Editing a nanobody against a tick thioesterase domain-containing protein

The target is a thioesterase domain-containing protein from Ixodidae, possibly just one domain of it: MFLVLPQVKLVSCEQEVAHFEMLVEKPHCNLSGTLHGGMAATLVDFYTCVLLSTAYDRRVLFASTELKTRFLGPAKMGDTILMETLIIHAGRTLACAEMDILDKATKKILVQGTHTAFIVPDEGK

The starting nanobody, numbered sequentially along its chain: QVQLVESGGALVQPGGSLRLSCAASGFTSKIKIIRWYRQAPGKEREWVAGMIVKNGHTSYEDSVKGRFTISRDDARNTVYLQMNSLKPEDTAVYYCNVRSRGHYWGQGTQVTVSS

Every structure and binding outcome here is a computer prediction, not a measurement.

Problem: The starting design is our first incumbent, the best so far. Its His103, in CDR3, hydrogen-bonds to target Asp100 and rests against Ile109. How does H103N affect binding?

Solution: Unfavourably: predicted binding suffers badly. The mutant finds no reliable pose, so its contacts cannot explain the drop. The incumbent stays.

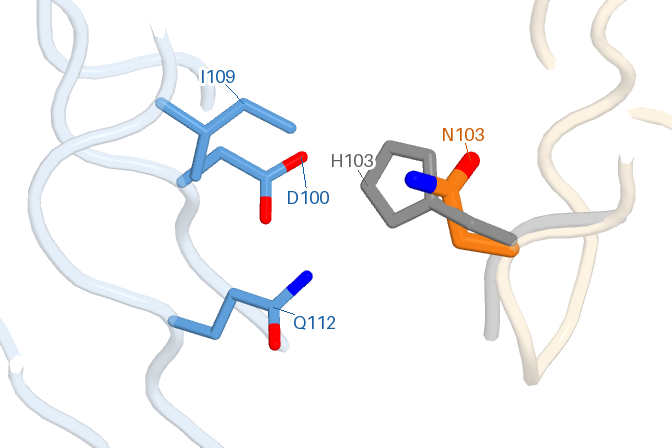
H103N overlaid on the incumbent's pose near Asp100, Ile109 and Gln112, with the old side chain gray, the new one orange and target residues blue. In every panel, a dashed line is a polar contact in that particular model; the description keeps to bonds found in a majority of the models.

Problem: Binder Asn55, in CDR2, hydrogen-bonds to target Glu14. In CDR3, Ser100 grazes target Ile88 and Glu98, while Arg101 leans on Ile88. Could N55F/S100Y/R101K give a tighter hold?

Solution: No, a much looser hold is predicted, with no dependable pose. Phenylalanine cannot hydrogen-bond to Glu14, but any of the edits could be responsible.

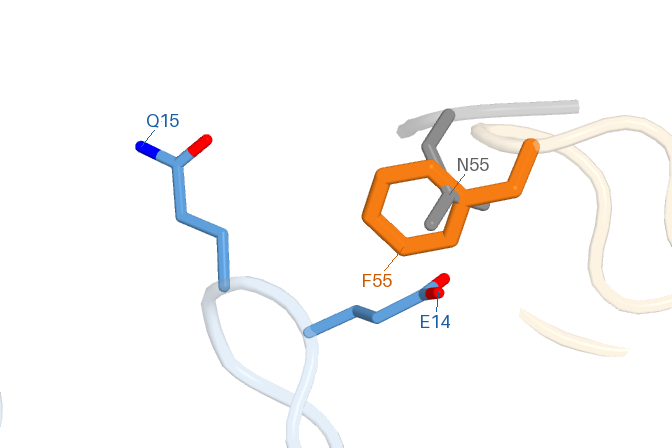
N55F beside target Glu14 and Gln15.

Problem: Binder Asn55 bonds to target Glu14, Arg101 touches Ile88, and the backbone of Gly102 hydrogen-bonds to Glu98. How does N55G/R101S/G102R change binding?

Solution: It erodes predicted binding, and the pose is uncertain. Trimming two contacting side chains while replacing a flexible glycine may remove too much support.

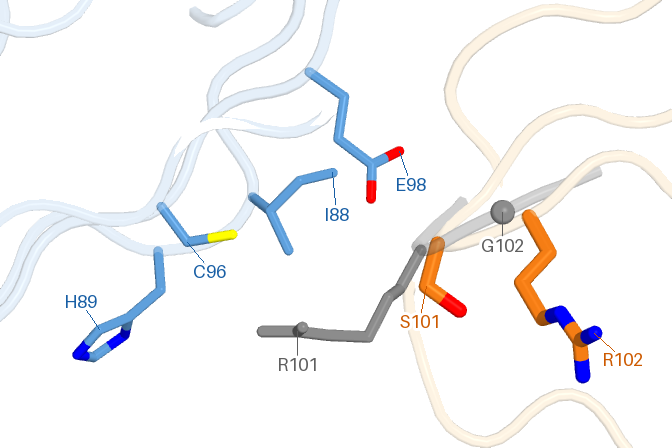
R101S and G102R near target Ile88, Cys96 and Glu98.

Problem: Binder Arg99, in CDR3, lies against target Leu86 and forms salt bridges with Glu98 and Asp100. Should I worry that R99N might wreck binding?

Solution: Yes, binding is predicted to worsen sharply, and no convincing pose emerges. Short, neutral asparagine probably lacks both the reach and the charge to engage those two acids.

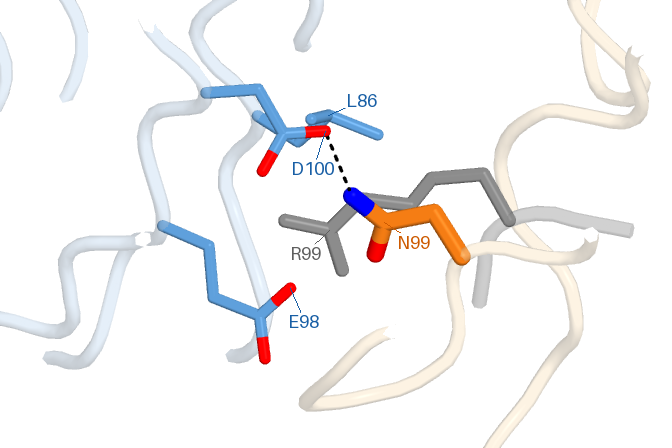
R99N near target Leu86, Glu98 and Asp100.

Problem: Binder Ile33, in CDR1, sits against target Glu84 and Leu86. Arg99 pairs with Glu98 and Asp100, and Arg101 meets Ile88. Does I33Y/R99Y/R101M push affinity up or down?

Solution: Far down, the model predicts, without settling on a pose. Losing Arg99's charge is a likely contributor, though the other edits may also cost something.

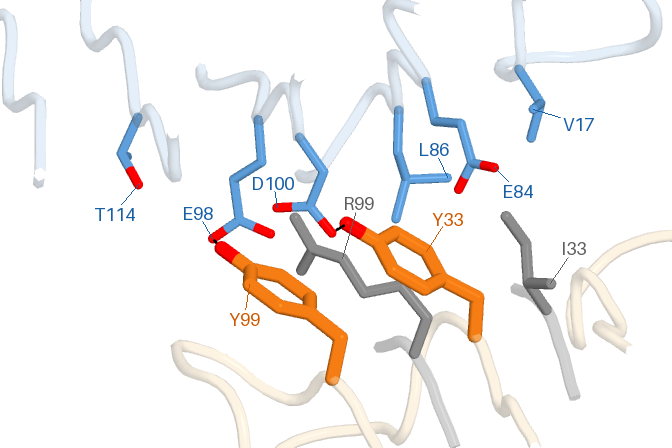
I33Y and R99Y near target Glu84, Leu86, Glu98 and Asp100.

Problem: Binder Lys32, in CDR1, forms a salt bridge with target Glu16, touches Leu86 and hydrogen-bonds to the Ile87 backbone. Arg99 bridges Glu98 and Asp100. What is the effect of K32H/R99I?

Solution: Unfavourable: computed binding falls steeply, leaving no trustworthy pose. Isoleucine is uncharged and histidine mostly so, which plausibly forfeits the salt bridges at both positions.

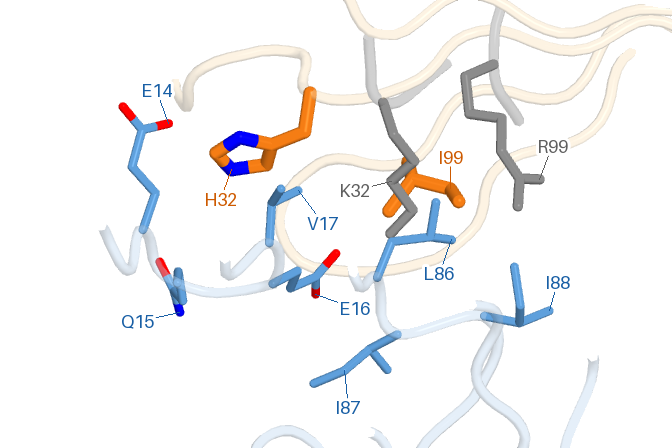
K32H and R99I near target Glu16, Leu86 and Ile87.

Problem: Binder Ser29, in CDR1, has no lasting target contact, and Asn55 hydrogen-bonds to target Glu14. Could S29F/N55S tighten the hold?

Solution: Yes, a tighter hold is predicted, and this mutant becomes the incumbent. Phe29 settles against target Ile88, while Ser55 keeps the bond to Glu14. Covering a hydrophobic side chain without giving up a polar contact is a plausible gain, though neither edit is tested alone.

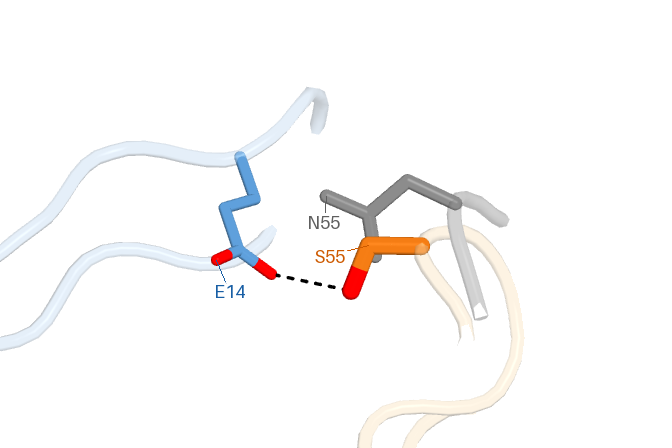
N55S beside target Glu14.

Problem: In the new incumbent, His103 still bonds to target Asp100 and touches Ile109. How does H103N change binding now?

Solution: It leaves predicted binding about as is, so the incumbent stays. Asn103 keeps the Asp100 hydrogen bond but loses the packing. The same edit was very costly in the starting design, so perhaps the improved interface depends less on this residue.

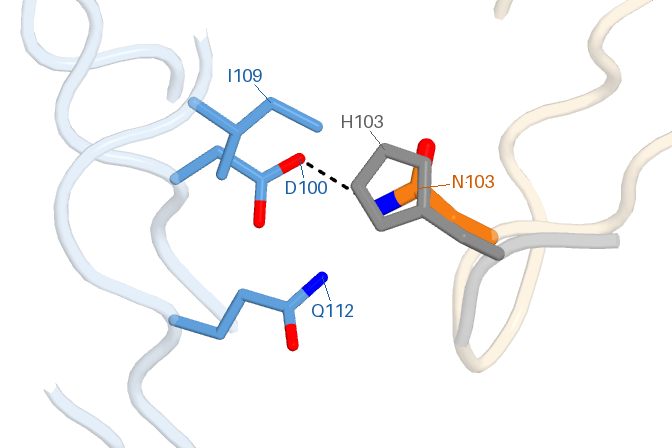
H103N near target Asp100, Ile109 and Gln112.

Problem: Binder Ser55 hydrogen-bonds to target Glu14, and His103 contacts Asp100 and Ile109. Is there reason to fear S55K/H103S?

Solution: Yes, binding is predicted to worsen. Lys55 lies along Glu14 without forming a salt bridge, and Ser103 only brushes target Gln112. The lost hydrogen bonds are the likely cost, and an opposite charge nearby does not guarantee a replacement.

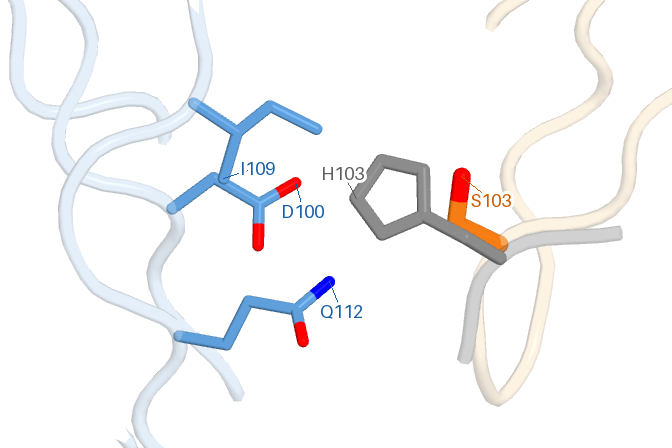
H103S near target Asp100, Ile109 and Gln112.

Problem: Binder Phe29 touches target Ile88, Arg35 in CDR1 forms a salt bridge with Glu84, and Gly102's backbone bonds to Glu98. Which way does F29W/R35K/G102N move affinity?

Solution: Down, by prediction. Lys35 keeps the salt bridge, but Trp29 scarcely reaches Ile88 and Asn102 makes no stable contact. The pose shifts, also separating binder Ser55 from Glu14 and Arg101 from Ile88. The loss seems spread across the interface.

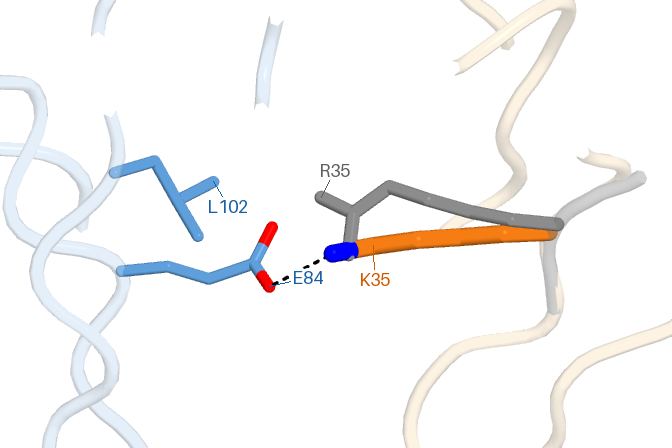
R35K near target Glu84 and Leu102.

Problem: Binder Lys32 contacts target Glu16, Leu86 and the Ile87 backbone. In CDR2, Ile52 skims Glu14, Val17 and His19, and His57 skims Glu14. What does K32R/I52T/H57S do to binding?

Solution: The effect is favourable: predicted binding improves, and all three edits carry forward. Arg32 keeps lysine's contacts and adds target Val17. Thr52 remains marginal, and Ser57 has no persistent contact.

Elsewhere, binder Lys30 gains a salt bridge to Glu16 and framework Tyr37 meets target Lys107, while the Phe29 contact with Ile88 and the Gly102 bond to Glu98 lapse. The gains presumably outweigh the losses, but no single edit can take the credit.

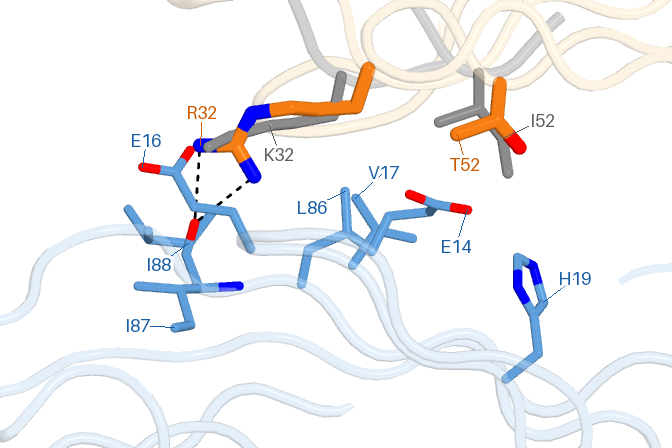
K32R and I52T near target Glu16, Val17, His19 and Leu86.

Problem: Binder Arg32 pairs with target Glu16 and contacts Val17, Leu86 and Ile87. Ser55 rests on Glu14, and Gly102 grazes Glu98. Could R32E/S55R/G102A strengthen the grip?

Solution: No, a far looser grip is expected, in a different pose. Glu32 only skims Val17 and Leu86, and Ala102 has no steady partner. Arg55 now forms salt bridges with target Glu98 and Asp100, but these do not compensate. Repulsion between Glu32 and target Glu16 may help displace the binder.

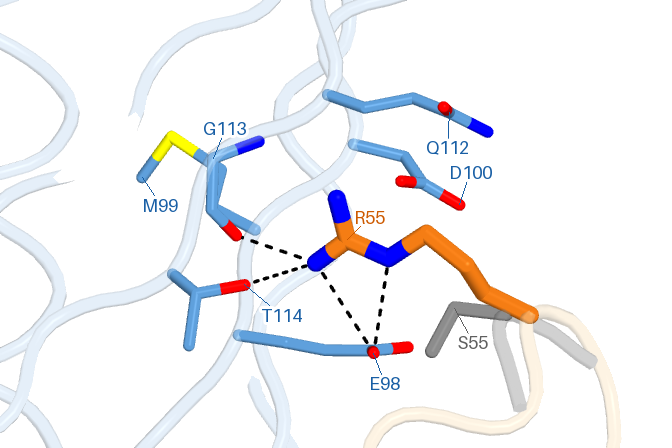
S55R near target Glu98, Asp100, Gln112 and Thr114, with the incumbent overlaid on the mutant's pose.

Problem: Binder Ile33 sits against target Glu84, and Ser55 against Glu14. How does I33L/S55D alter binding?

Solution: It severely erodes predicted binding. Leu33 keeps the Glu84 contact, but Asp55 puts a negative charge beside Glu14. Binder Gly102 regains its bond to Glu98, while Tyr37 leaves Lys107. Repulsion between the acids is the likeliest cause, although the leucine cannot be cleared.

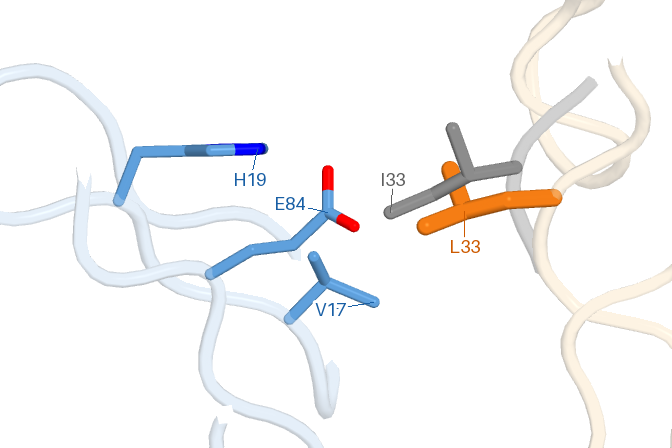
I33L near target Val17, His19 and Glu84.

Problem: Binder Arg99 still lies on target Leu86 and bridges Glu98 and Asp100. Should I be nervous about R99Y?

Solution: Yes, binding is predicted to become far worse, with no credible pose. Tyrosine offers bulk and a hydroxyl but no positive charge, so this single edit strengthens the case that the salt bridges matter.

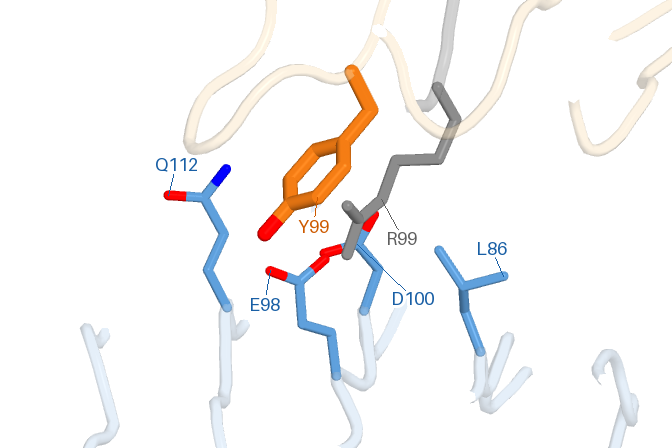
R99Y near target Leu86, Glu98 and Asp100.

Problem: Binder Ile34, in CDR1, makes no sustained target contact. Would I34V raise or lower affinity?

Solution: Neither, the prediction suggests, and the incumbent stands. Val34 also stays clear of the target, which probably explains why losing one carbon matters so little.

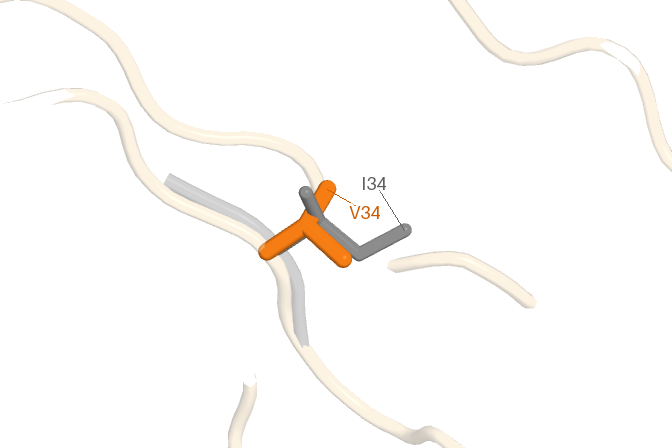
I34V, with no target residue close enough to draw.

Problem: Binder Arg32 forms a salt bridge with target Glu16, touches Val17 and Leu86, and hydrogen-bonds to the Ile87 backbone. How would you characterise the effect of R32Y?

Solution: Favourable: modelled binding improves, giving a new incumbent. Tyr32 gives up the salt bridge but keeps the backbone bond and spreads across Val17, Leu86 and Ile88. Binder Phe29 also returns to Ile88. Covering this hydrophobic patch appears to be worth more than the charge, perhaps because binder Lys30 already pairs with Glu16.

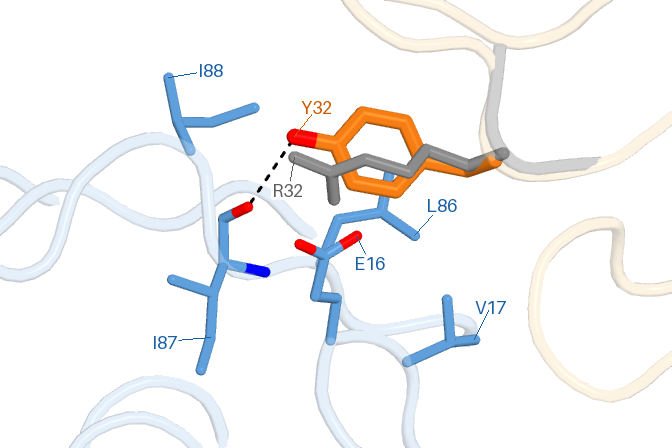
R32Y near target Glu16, Val17, Leu86, Ile87 and Ile88.

Problem: Binder Tyr32 covers target Val17, Leu86 and Ile88 and bonds to the Ile87 backbone. Thr52 brushes Glu14 and His19. Could Y32H/T52I hold the target more tightly?

Solution: No, the predicted hold is looser. His32 retains only Leu86. Ile52 picks up Val17, and binder Lys54 and Gly102 gain contacts with Gln15 and Glu98. These apparently cannot make up for a smaller ring that covers less and misses the backbone bond.

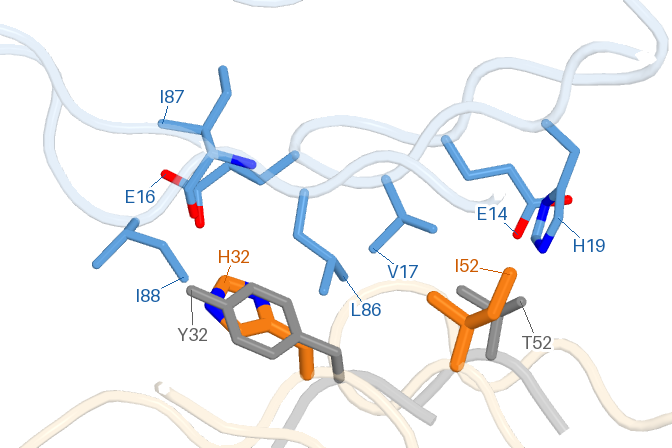
Y32H and T52I near target Val17, His19, Leu86 and Ile88.

Problem: The incumbent's Tyr32 spans target Val17, Leu86 and Ile88 while bonding to Ile87. What does Y32N do?

Solution: It greatly erodes computed binding. Asn32 still touches Val17 and Leu86 but loses Ile88 and the backbone bond, and binder Phe29 also leaves Ile88. A short, polar side chain seems unable to span the patch.

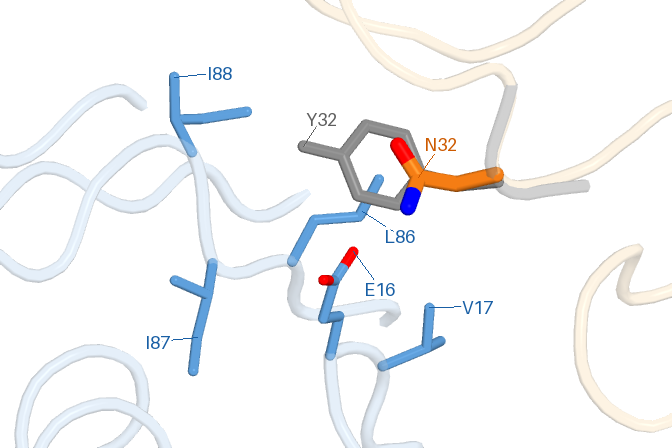
Y32N near target Val17, Leu86, Ile87 and Ile88.

Problem: Binder Tyr32 covers the target's hydrophobic patch, Arg99 bridges Glu98 and Asp100, and Arg101 leans on Ile88. Should Y32E/R99K/R101L worry me?

Solution: Yes, binding is predicted to worsen drastically, and the pose is unresolved. An acid probably suits a hydrophobic patch beside Glu16 poorly. With three edits together, we cannot tell whether lysine alone could replace Arg99.

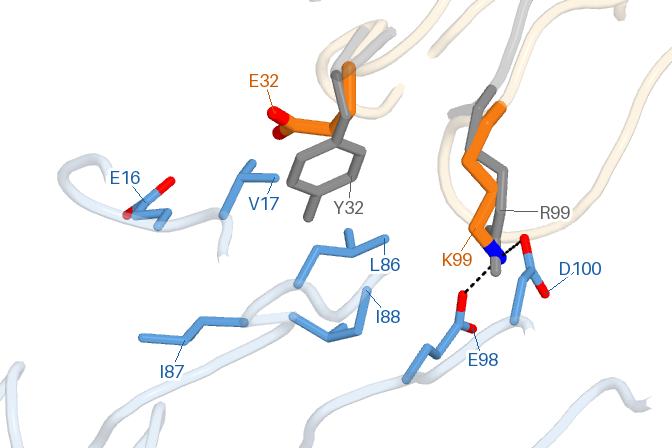
Y32E and R99K near target Glu16, Leu86, Glu98 and Asp100.

The best design overall is the R32Y mutant, which differs from the start by S29F/K32Y/I52T/N55S/H57S: QVQLVESGGALVQPGGSLRLSCAASGFTFKIYIIRWYRQAPGKEREWVAGMTVKSGSTSYEDSVKGRFTISRDDARNTVYLQMNSLKPEDTAVYYCNVRSRGHYWGQGTQVTVSS

It is predicted to bind far better than the starting design, with moderate confidence in the modelled interface.

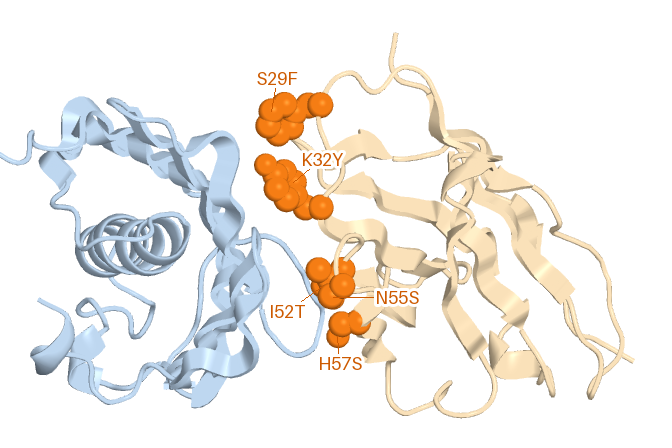
The final complex, with the target pale blue, the binder pale orange and side chains that differ from the start as orange spheres.

So what does this target want? The predictions favour covering its hydrophobic strand residues Val17, Leu86 and Ile88. Tyrosine at binder position 32 does this best among the residues tried, while also hydrogen-bonding to the Ile87 backbone. Phe29 and Arg101 add cover over Ile88.

Around that patch, they favour positive partners for the target's acids: above all Arg99 for Glu98 and Asp100, along with Arg35 for Glu84 and Lys30 for Glu16. Small, neutral hydrogen-bond donors suit the remaining acids, with Ser55 at Glu14 and His103 at Asp100, where asparagine is tolerated only in the improved background. Binder Ile33 against Glu84, Lys54 bonding to Gln15, and framework Tyr37 and Trp47 against Lys107 complete the interface.

The predictions argue against removing Arg99's charge or putting a short, polar residue at position 32. Acids at 32 or 55, and bulky residues at 55, also look best avoided, though that evidence comes only from mutants with several edits.